Side-chain replacements in an antibody Fv directed at a bacterial transposase

The site on this bacterial transposase posed a problem of mixed chemistry: its helices and loops placed carboxylates, which are costly to remove from water, beside hydrophobic side chains, which favor burial. None of the binders was made or assayed, and all structures and outcomes were computed.

Target sequence: MAKRNSKTAAQQCRYYEVDNIFVYMVETYINGNFETFRRLYHELNKDARRDFMDFLLSEVEPTYWREILKQII

Starting Fv: VH: QVQLVQSGAEVKKPGASVKVSCKASGYTHDDYYVNWVRQAPRQGLEWMGMIFVGSGNTRYAQKFKDRVTMTRDTSTSTVYMELSSLRSEDTAVYYCARNTPNSFIIDPAGYWGQGTLVTVSS VL: DIVMTQTPLSLSVTPGQPASISCRSSESLLNRFGLTLLYWYLHKPGQPPQLLIYLASNRASGVPDRFSGSGSGTDFTLKISRVEAEDVGVYYCMQSLSEPYTFGGGTKVEIK

The predicted pose of the binder on its target:
């Protein structure tokens, strides 16, 4: 589907008018907007999804990892 | 309340070792970093290294790699920094610091212990 | 090692007036995820350093809104819109992009 698996992180930043899409995604999860978080993740292309995983595991406090990953499996 | 409480001031002779403790309270888990930073009287702040409390994995600044050992005891929620072969230039206040609790983006040193003065003199 | 250079070395400020502190890094502090790994600390006498600003522009919890951070790449600024007596101390910038983590030389802020 053209909307899924279609955007780089930079393209998604421009589309949603945010400075950092990965931070925005985690904030969306923390605010309880789980459907929006999942949509944001699935719009990213394969490389950007990999980059989000690396971001999560290096820059986000570990207590959030399991719960965020549950939203995308 | 989250607190980092360090061991008391120490006076050491050159060539000795010092082991500073940093006890955490108010935490429910071990998934955080502790960084060690010192400040000598005529110098600014100097990073020494860090330990991930959950695994005990360490990273040391190259300057201290051969003289520093950081360990933890998860049963007492205590982290230790041991510096060996002390010299007069090691006289400093030594701080432990952890990433800010409950912040979703990790910072290296958002919350600090009170500091431990180590004086190295003959 | 990344060298962090602060200017000025000291500031003497009339209470209620603005203050501005500059920090320059020897290389870009932007990581591959788009985070700028730059932090500002205030070190008051007799206290440990206190985190003021994380990731160049975000205020830490409990930090008054008169503090703001800005900048990107290699050039960063901490501004205090109205200096108060409790703001006295030495301000440090710090980078965590690469080990060893390094601090600027400090900027002493005093009330005149």
């Amino acid at each position: 589907m053209a909307k899924r698996n279609s955007k780089t992180a930079a393209q998604q930043c421009r589309y949603y008018e945010v400075d950092n899409i990965f931070v925005y995604m985690v904030e969306t999860y923390i605010n309880g907007n789980f459907e929006t978080f999942r949509r944001l993740y699935h719009e990213l292309n394969k490389d950007a999804r990999r980059d989000f995983m690396d971001f999560l595991l290096s820059e986000v406090e570990p207590t959030y990892w399991r719960e965020i990953l549950k939203q995308i499996i | 309340q989250v607190q980092l409480v360090q061991s008391g001031a120490e006076v050491k002779k050159p060539g000795a070792s010092v082991k500073v403790s940093c006890k955490a309270s108010g935490y429910t888990h071990d998934d955080y970093y502790v960084n060690w930073v010192r400040q000598a009287p005529r110098q600014g702040l100097e990073w020494m290294g860090m330990i991930f409390v959950g695994s005990g994995n360490t990273r040391y600044a190259q300057k201290f790699k051969d003289r520093v050992t950081m360990t933890r005891d998860t049963s007492t929620s205590t982290v230790y920094m041991e510096l060996s072969s002390l010299r007069s230039e090691d006289t400093a206040v030594y701080y432990c610091a952890r990433n800010t609790p409950n912040s979703f983006i990790i910072d290296p040193a958002g919350y600090w212990g009170q500091g431990t003065l180590v004086t190295v003199s003959s | 090692d990344i060298v962090m250079t602060q200017t000025p070395l000291s500031l003497s400020v009339t209470p209620g007036q603005p203050a501005s502190i500059s920090c320059r890094s020897s290389e870009s502090l932007l990581n591959r995820f788009g985070l700028t790994l730059l932090y500002w600390y205030l070190h008051k006498p007799g206290q440990p350093p206190q985190l003021l600003i994380y990731l160049a522009s975000n205020r830490a919890s409990g930090v008054p809104d008169r503090f703001s951070g800005s900048g990107s790449g290699t050039d960063f600024t901490l501004k205090i819109s109205r200096v108060e007596a409790e703001d006295v101390g030495v301000y440090y910038c710090m980078q965590s992009l690469s080990e060893p983590y390094t601090f600027g030389g400090g900027t002493k802020v005093e009330i005149k």

Residues were numbered sequentially along each chain, with binder residues marked heavy or light. Each variant carried one replacement and was compared with the incumbent, the best design up to that point.

With the starting Fv as the baseline, light L37K greatly raised predicted affinity. Light Leu37, in CDR-L1, had made no persistent contact, whereas the lysine formed a salt bridge with target Glu59. Its long, cationic side chain probably supplied a countercharge worth more than the packing lost between light Arg32 and target Asp54. This variant became the incumbent.

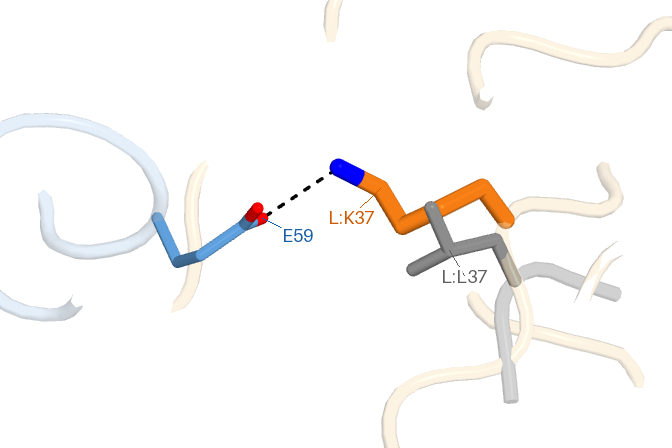
Light L37K beside target Glu59, with the old side chain in gray, the new one in orange and the target residue in blue. Here and below, any dashes link polar atoms that lie close in one sampled model; the text counts only contacts that most of the models share.

When light K37N was introduced, modelled binding weakened sharply. The salt bridge to target Glu59 disappeared, and the shorter, neutral asparagine found no lasting partner. Together with the leucine result, this suggested that the position needed charge and reach rather than polarity alone. Light Lys37 was retained.

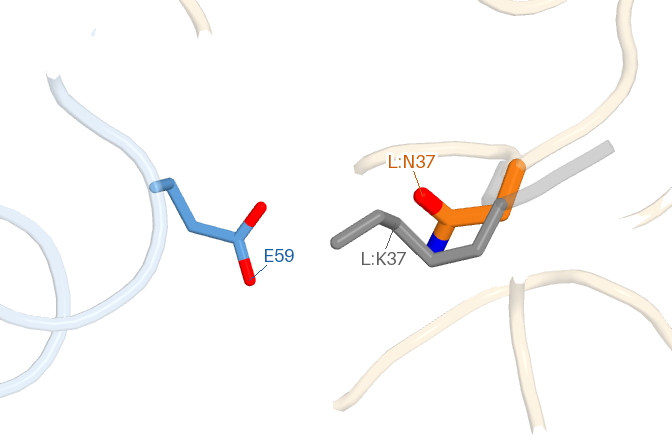
Light K37N with target Glu59.

Predicted affinity after heavy F104M was essentially unchanged. Heavy Phe104, in CDR-H3, lay against target Val23, Val26, Glu27, Ile30 and Tyr64. Methionine gave up Val23 and Tyr64 but kept the others, along with the main-chain hydrogen bond to target Glu61. Elsewhere, heavy Ile105 gained contact with target Glu59, and heavy Asp31 lost target Pro62. A flexible nonpolar chain apparently covered this patch adequately, but the incumbent stood.

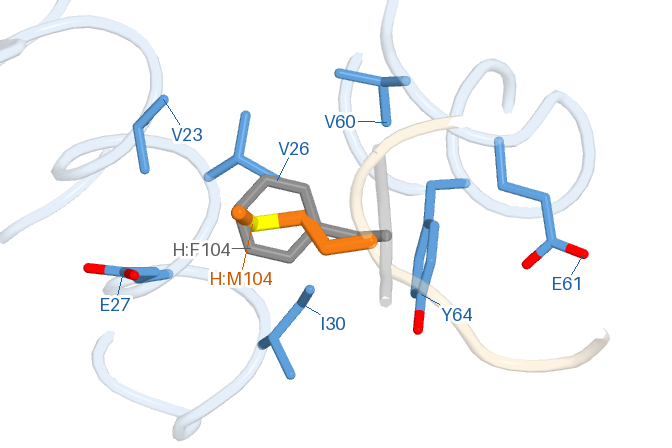
Heavy F104M among target Val23, Val26, Glu27, Ile30, Glu61 and Tyr64.

Light N31K severely impaired predicted binding. In CDR-L1, light Asn31 had hydrogen-bonded to target Glu59, while the lysine held no stable contact. Heavy His29, Asp31 and Phe52 also lost their packing around target Pro62 and Thr63, and new contacts with target Asp51, Glu61 and Tyr64 did not compensate. The short amide probably fitted a geometry that lysine could not, even with an acidic partner nearby. The replacement was discarded.

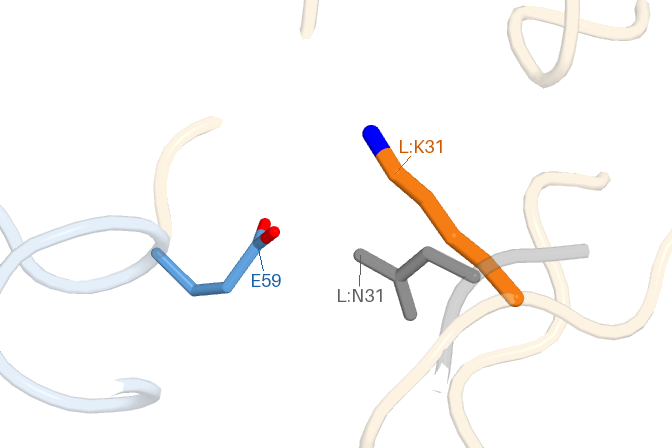
Light N31K with target Glu59.

Relative to the incumbent, heavy I105W kept computed affinity near baseline. Heavy Ile105, in CDR-H3, rested on target Phe55, and tryptophan extended this contact to target Val26, Glu59 and Val60. Its neighbor, heavy Phe104, exchanged target Val23 and Glu27 for Val60 and Ile68. Heavy Asn102 gained a backbone hydrogen bond to target Tyr64, while heavy Phe52 left target Pro62. Gains and losses seemed to cancel, and isoleucine stayed.

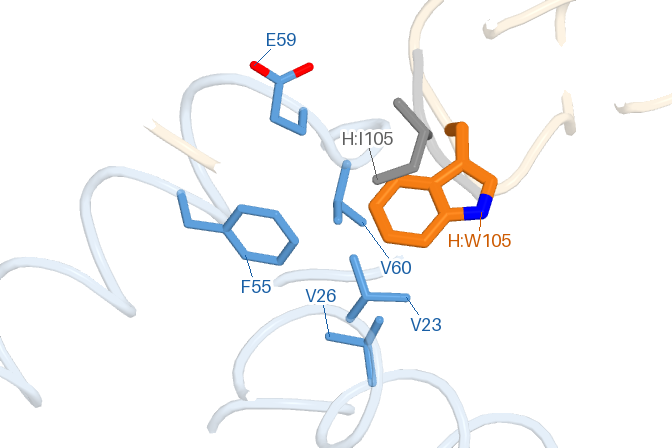
Heavy I105W among target Val23, Val26, Phe55, Glu59 and Val60.

With heavy D31S in place, modelled binding stayed about the same. Heavy Asp31, in CDR-H1, had leaned on target Pro62, whereas the smaller serine only grazed Pro62 and Thr63. Neither that packing nor the negative charge appeared to matter much, and the incumbent was kept.

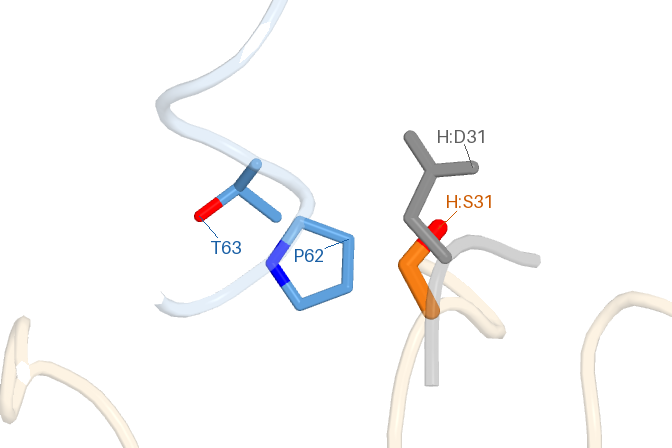
Heavy D31S with target Pro62 and Thr63.

Expected affinity after heavy F104V was little altered. Of the surface covered by phenylalanine, valine reached only target Val26 and Ile30, although the backbone bond to target Glu61 persisted and heavy Ile105 gained contact with target Glu59. As with methionine, the result suggested that this hydrophobic center and the backbone pairing mattered more than the ring's outer contacts. Phenylalanine remained.

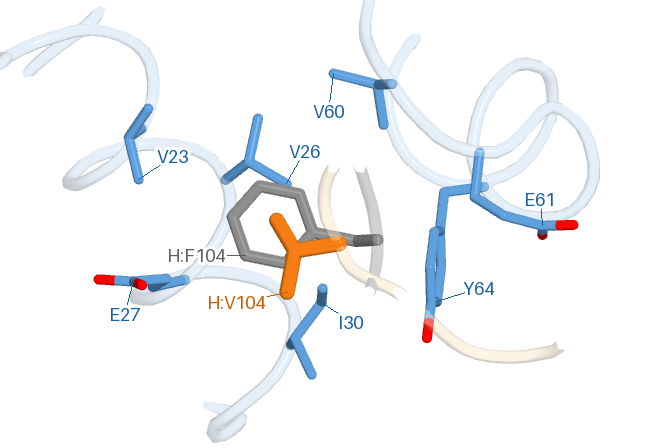
Heavy F104V among target Val23, Val26, Glu27, Ile30, Glu61 and Tyr64.

Introduced into CDR-H3, heavy I106K impaired predicted binding. Heavy Ile106 lay along target Glu59, Val60 and Glu61 and shared a main-chain hydrogen bond with Glu59. Lysine preserved that bond and added one to the backbone of target Ser58, but packed only against Glu61. The new polar contact probably could not repay the lost nonpolar fit, and the variant was set aside.

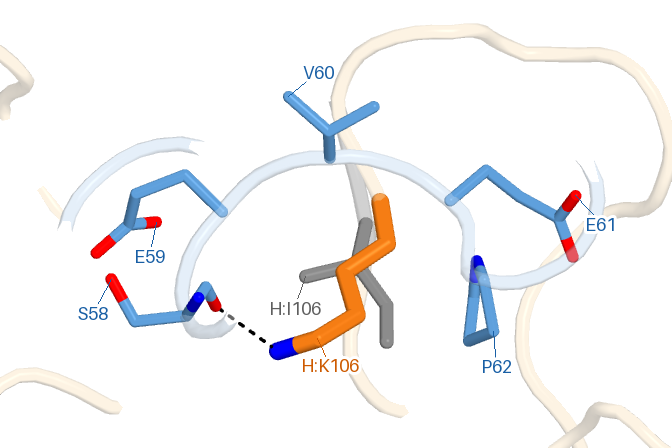
Heavy I106K alongside target Ser58 through Pro62.

Against the same incumbent, heavy I106E greatly lowered predicted affinity. Only the main-chain bond to target Glu59 survived at this position. Both charged replacements thus sacrificed packing, but glutamate lost all of it and brought a negative charge near target Glu59 and Glu61, which plausibly explained its larger penalty. Isoleucine was retained.

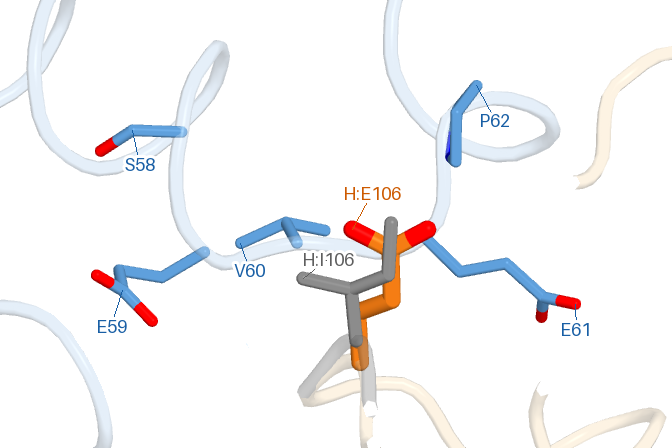
Heavy I106E alongside target Ser58 through Pro62.

When heavy D31Q was introduced, computed binding hardly moved. The longer, neutral glutamine settled against target Thr63 in place of Pro62. With aspartate, serine and glutamine performing alike, this CDR-H1 position appeared tolerant of different polar side chains. The incumbent did not change.

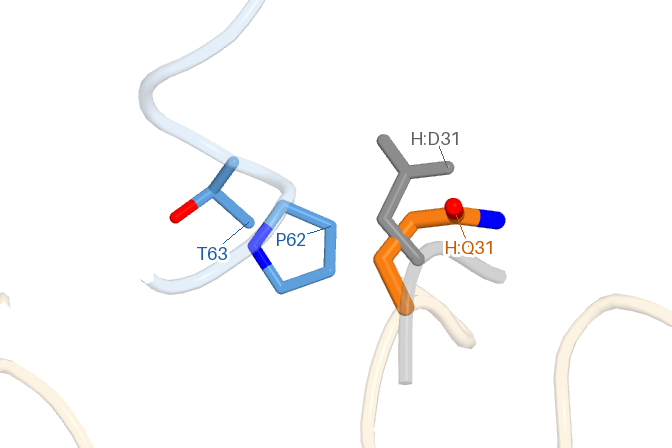
Heavy D31Q with target Pro62 and Thr63.

Predicted affinity after heavy N99G remained roughly level. Removing this CDR-H3 side chain eliminated a hydrogen bond to target Glu61, while heavy Phe104 gained contact with target Val60. The bond may have offered little advantage over hydration, or the new packing may have offset its loss. Asparagine was kept.

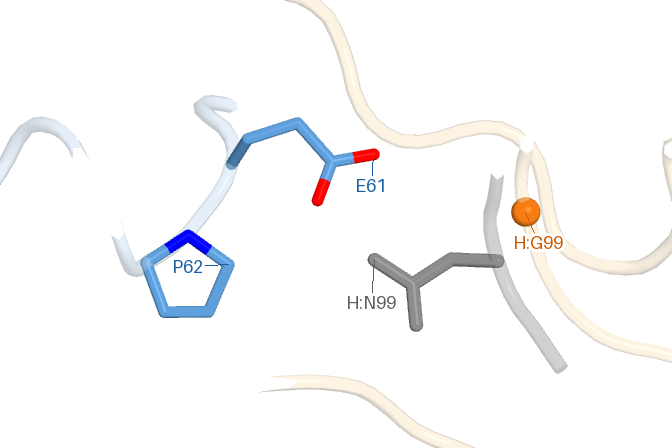
Heavy N99G with target Glu61 and Pro62.

Light R32W weakened modelled binding. Light Arg32, in CDR-L1, had formed salt bridges with target Asp51 and Asp54, whereas tryptophan merely brushed Asp51. A neutral aromatic ring was presumably a poor substitute for a guanidinium group facing two carboxylates, and the replacement was not adopted.

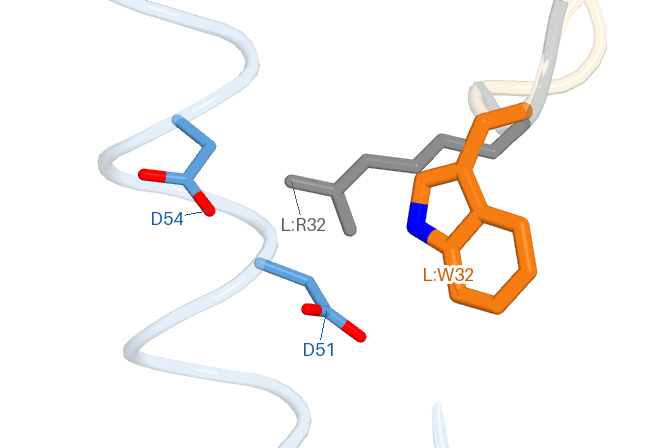
Light R32W with target Asp51 and Asp54.

Compared with the incumbent, heavy D107V raised predicted affinity. Heavy Asp107, in CDR-H3, had made only glancing contact with target Glu61, and valine had no consistent partner, so direct contacts did not explain the gain. Removing a carboxylate near an acidic surface may have relieved repulsion. This variant, which also carried light Lys37, became the incumbent.

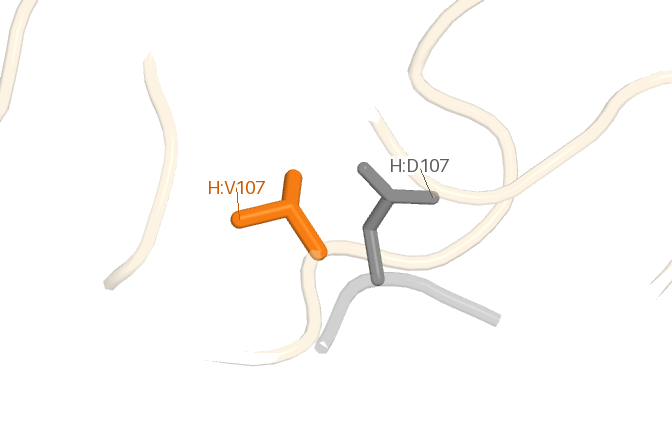
Heavy D107V, with no target residue close enough to be drawn.

Once heavy T100L was added, modelled binding improved. Threonine and leucine at this CDR-H3 position both only skimmed target Glu61, leaving the difference unexplained by contacts. The larger, nonpolar leucine might have supported the loop's conformation, although this was conjecture. The replacement was carried forward into the new incumbent.

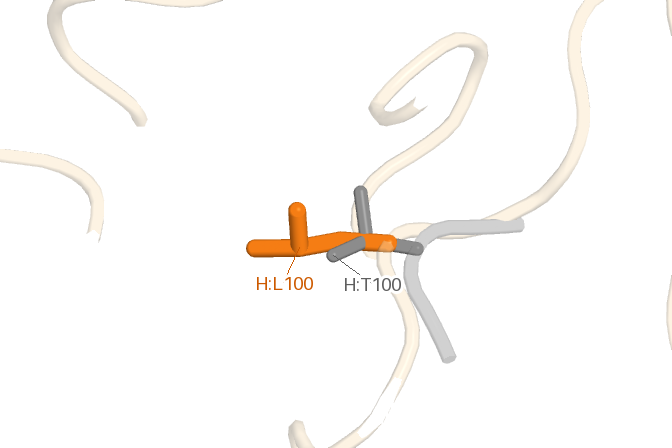
Heavy T100L, with no target residue near enough to appear.

In that background, heavy I105F reduced predicted affinity. Phenylalanine kept the isoleucine's contact with target Phe55 and added Val60, but heavy Phe104 lost target Val23 and Glu27, and light Arg32 lost its salt bridge to target Asp51. Tryptophan had similarly disturbed heavy Phe104 in an earlier incumbent, yet had made more new contacts and spared the salt bridge, which perhaps explained why it was tolerated. Isoleucine stayed.

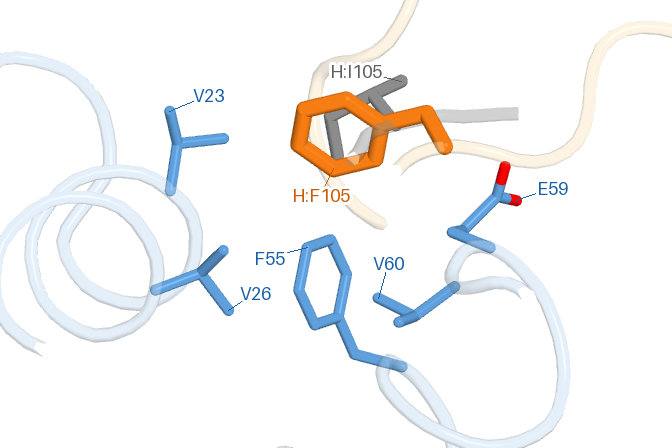
Heavy I105F among target Val23, Val26, Phe55, Glu59 and Val60.

The best design overall combined light L37K, heavy D107V and heavy T100L. It was predicted to bind far better than the starting Fv, and its interface was modelled with confidence.

Final Fv: VH: QVQLVQSGAEVKKPGASVKVSCKASGYTHDDYYVNWVRQAPRQGLEWMGMIFVGSGNTRYAQKFKDRVTMTRDTSTSTVYMELSSLRSEDTAVYYCARNLPNSFIIVPAGYWGQGTLVTVSS VL: DIVMTQTPLSLSVTPGQPASISCRSSESLLNRFGLTKLYWYLHKPGQPPQLLIYLASNRASGVPDRFSGSGSGTDFTLKISRVEAEDVGVYYCMQSLSEPYTFGGGTKVEIK

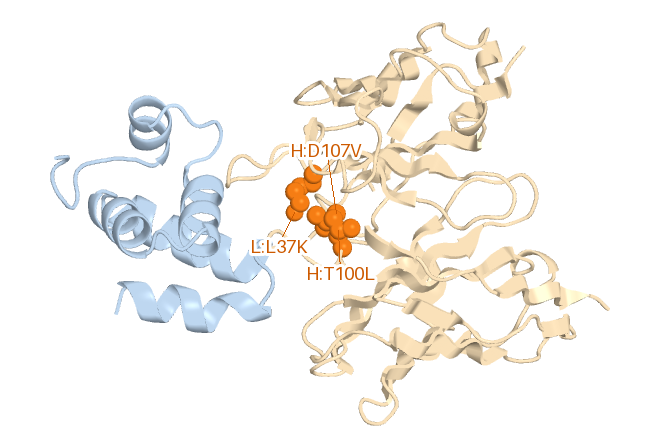
The final complex, with the target in pale blue, the binder in pale orange and the side chains that differ from the start as orange spheres.

Taken together, the predictions favored precisely placed partners for the target's carboxylates: light Lys37 and the short amide of light Asn31 at target Glu59, and light Arg32 at target Asp51 and Asp54. Light Phe33 and Leu35 added packing but were never varied. In CDR-H3, the models favored a branched nonpolar residue at heavy 106, lying along target Glu59 to Glu61. Heavy 104 accepted hydrophobic side chains of several sizes over target Val26 and Ile30, and isoleucine sufficed at heavy 105 against target Phe55. At the margin, leucine at heavy 100 and valine at heavy 107 were preferred, while heavy 31 and 99 tolerated the replacements tried. The predictions argued against either charge at heavy 106, aspartate at heavy 107, phenylalanine at heavy 105, lysine at light 31 and loss of the light-chain salt bridges. Although the site was acidic, added positive charge improved predicted binding only where it reached a carboxylate.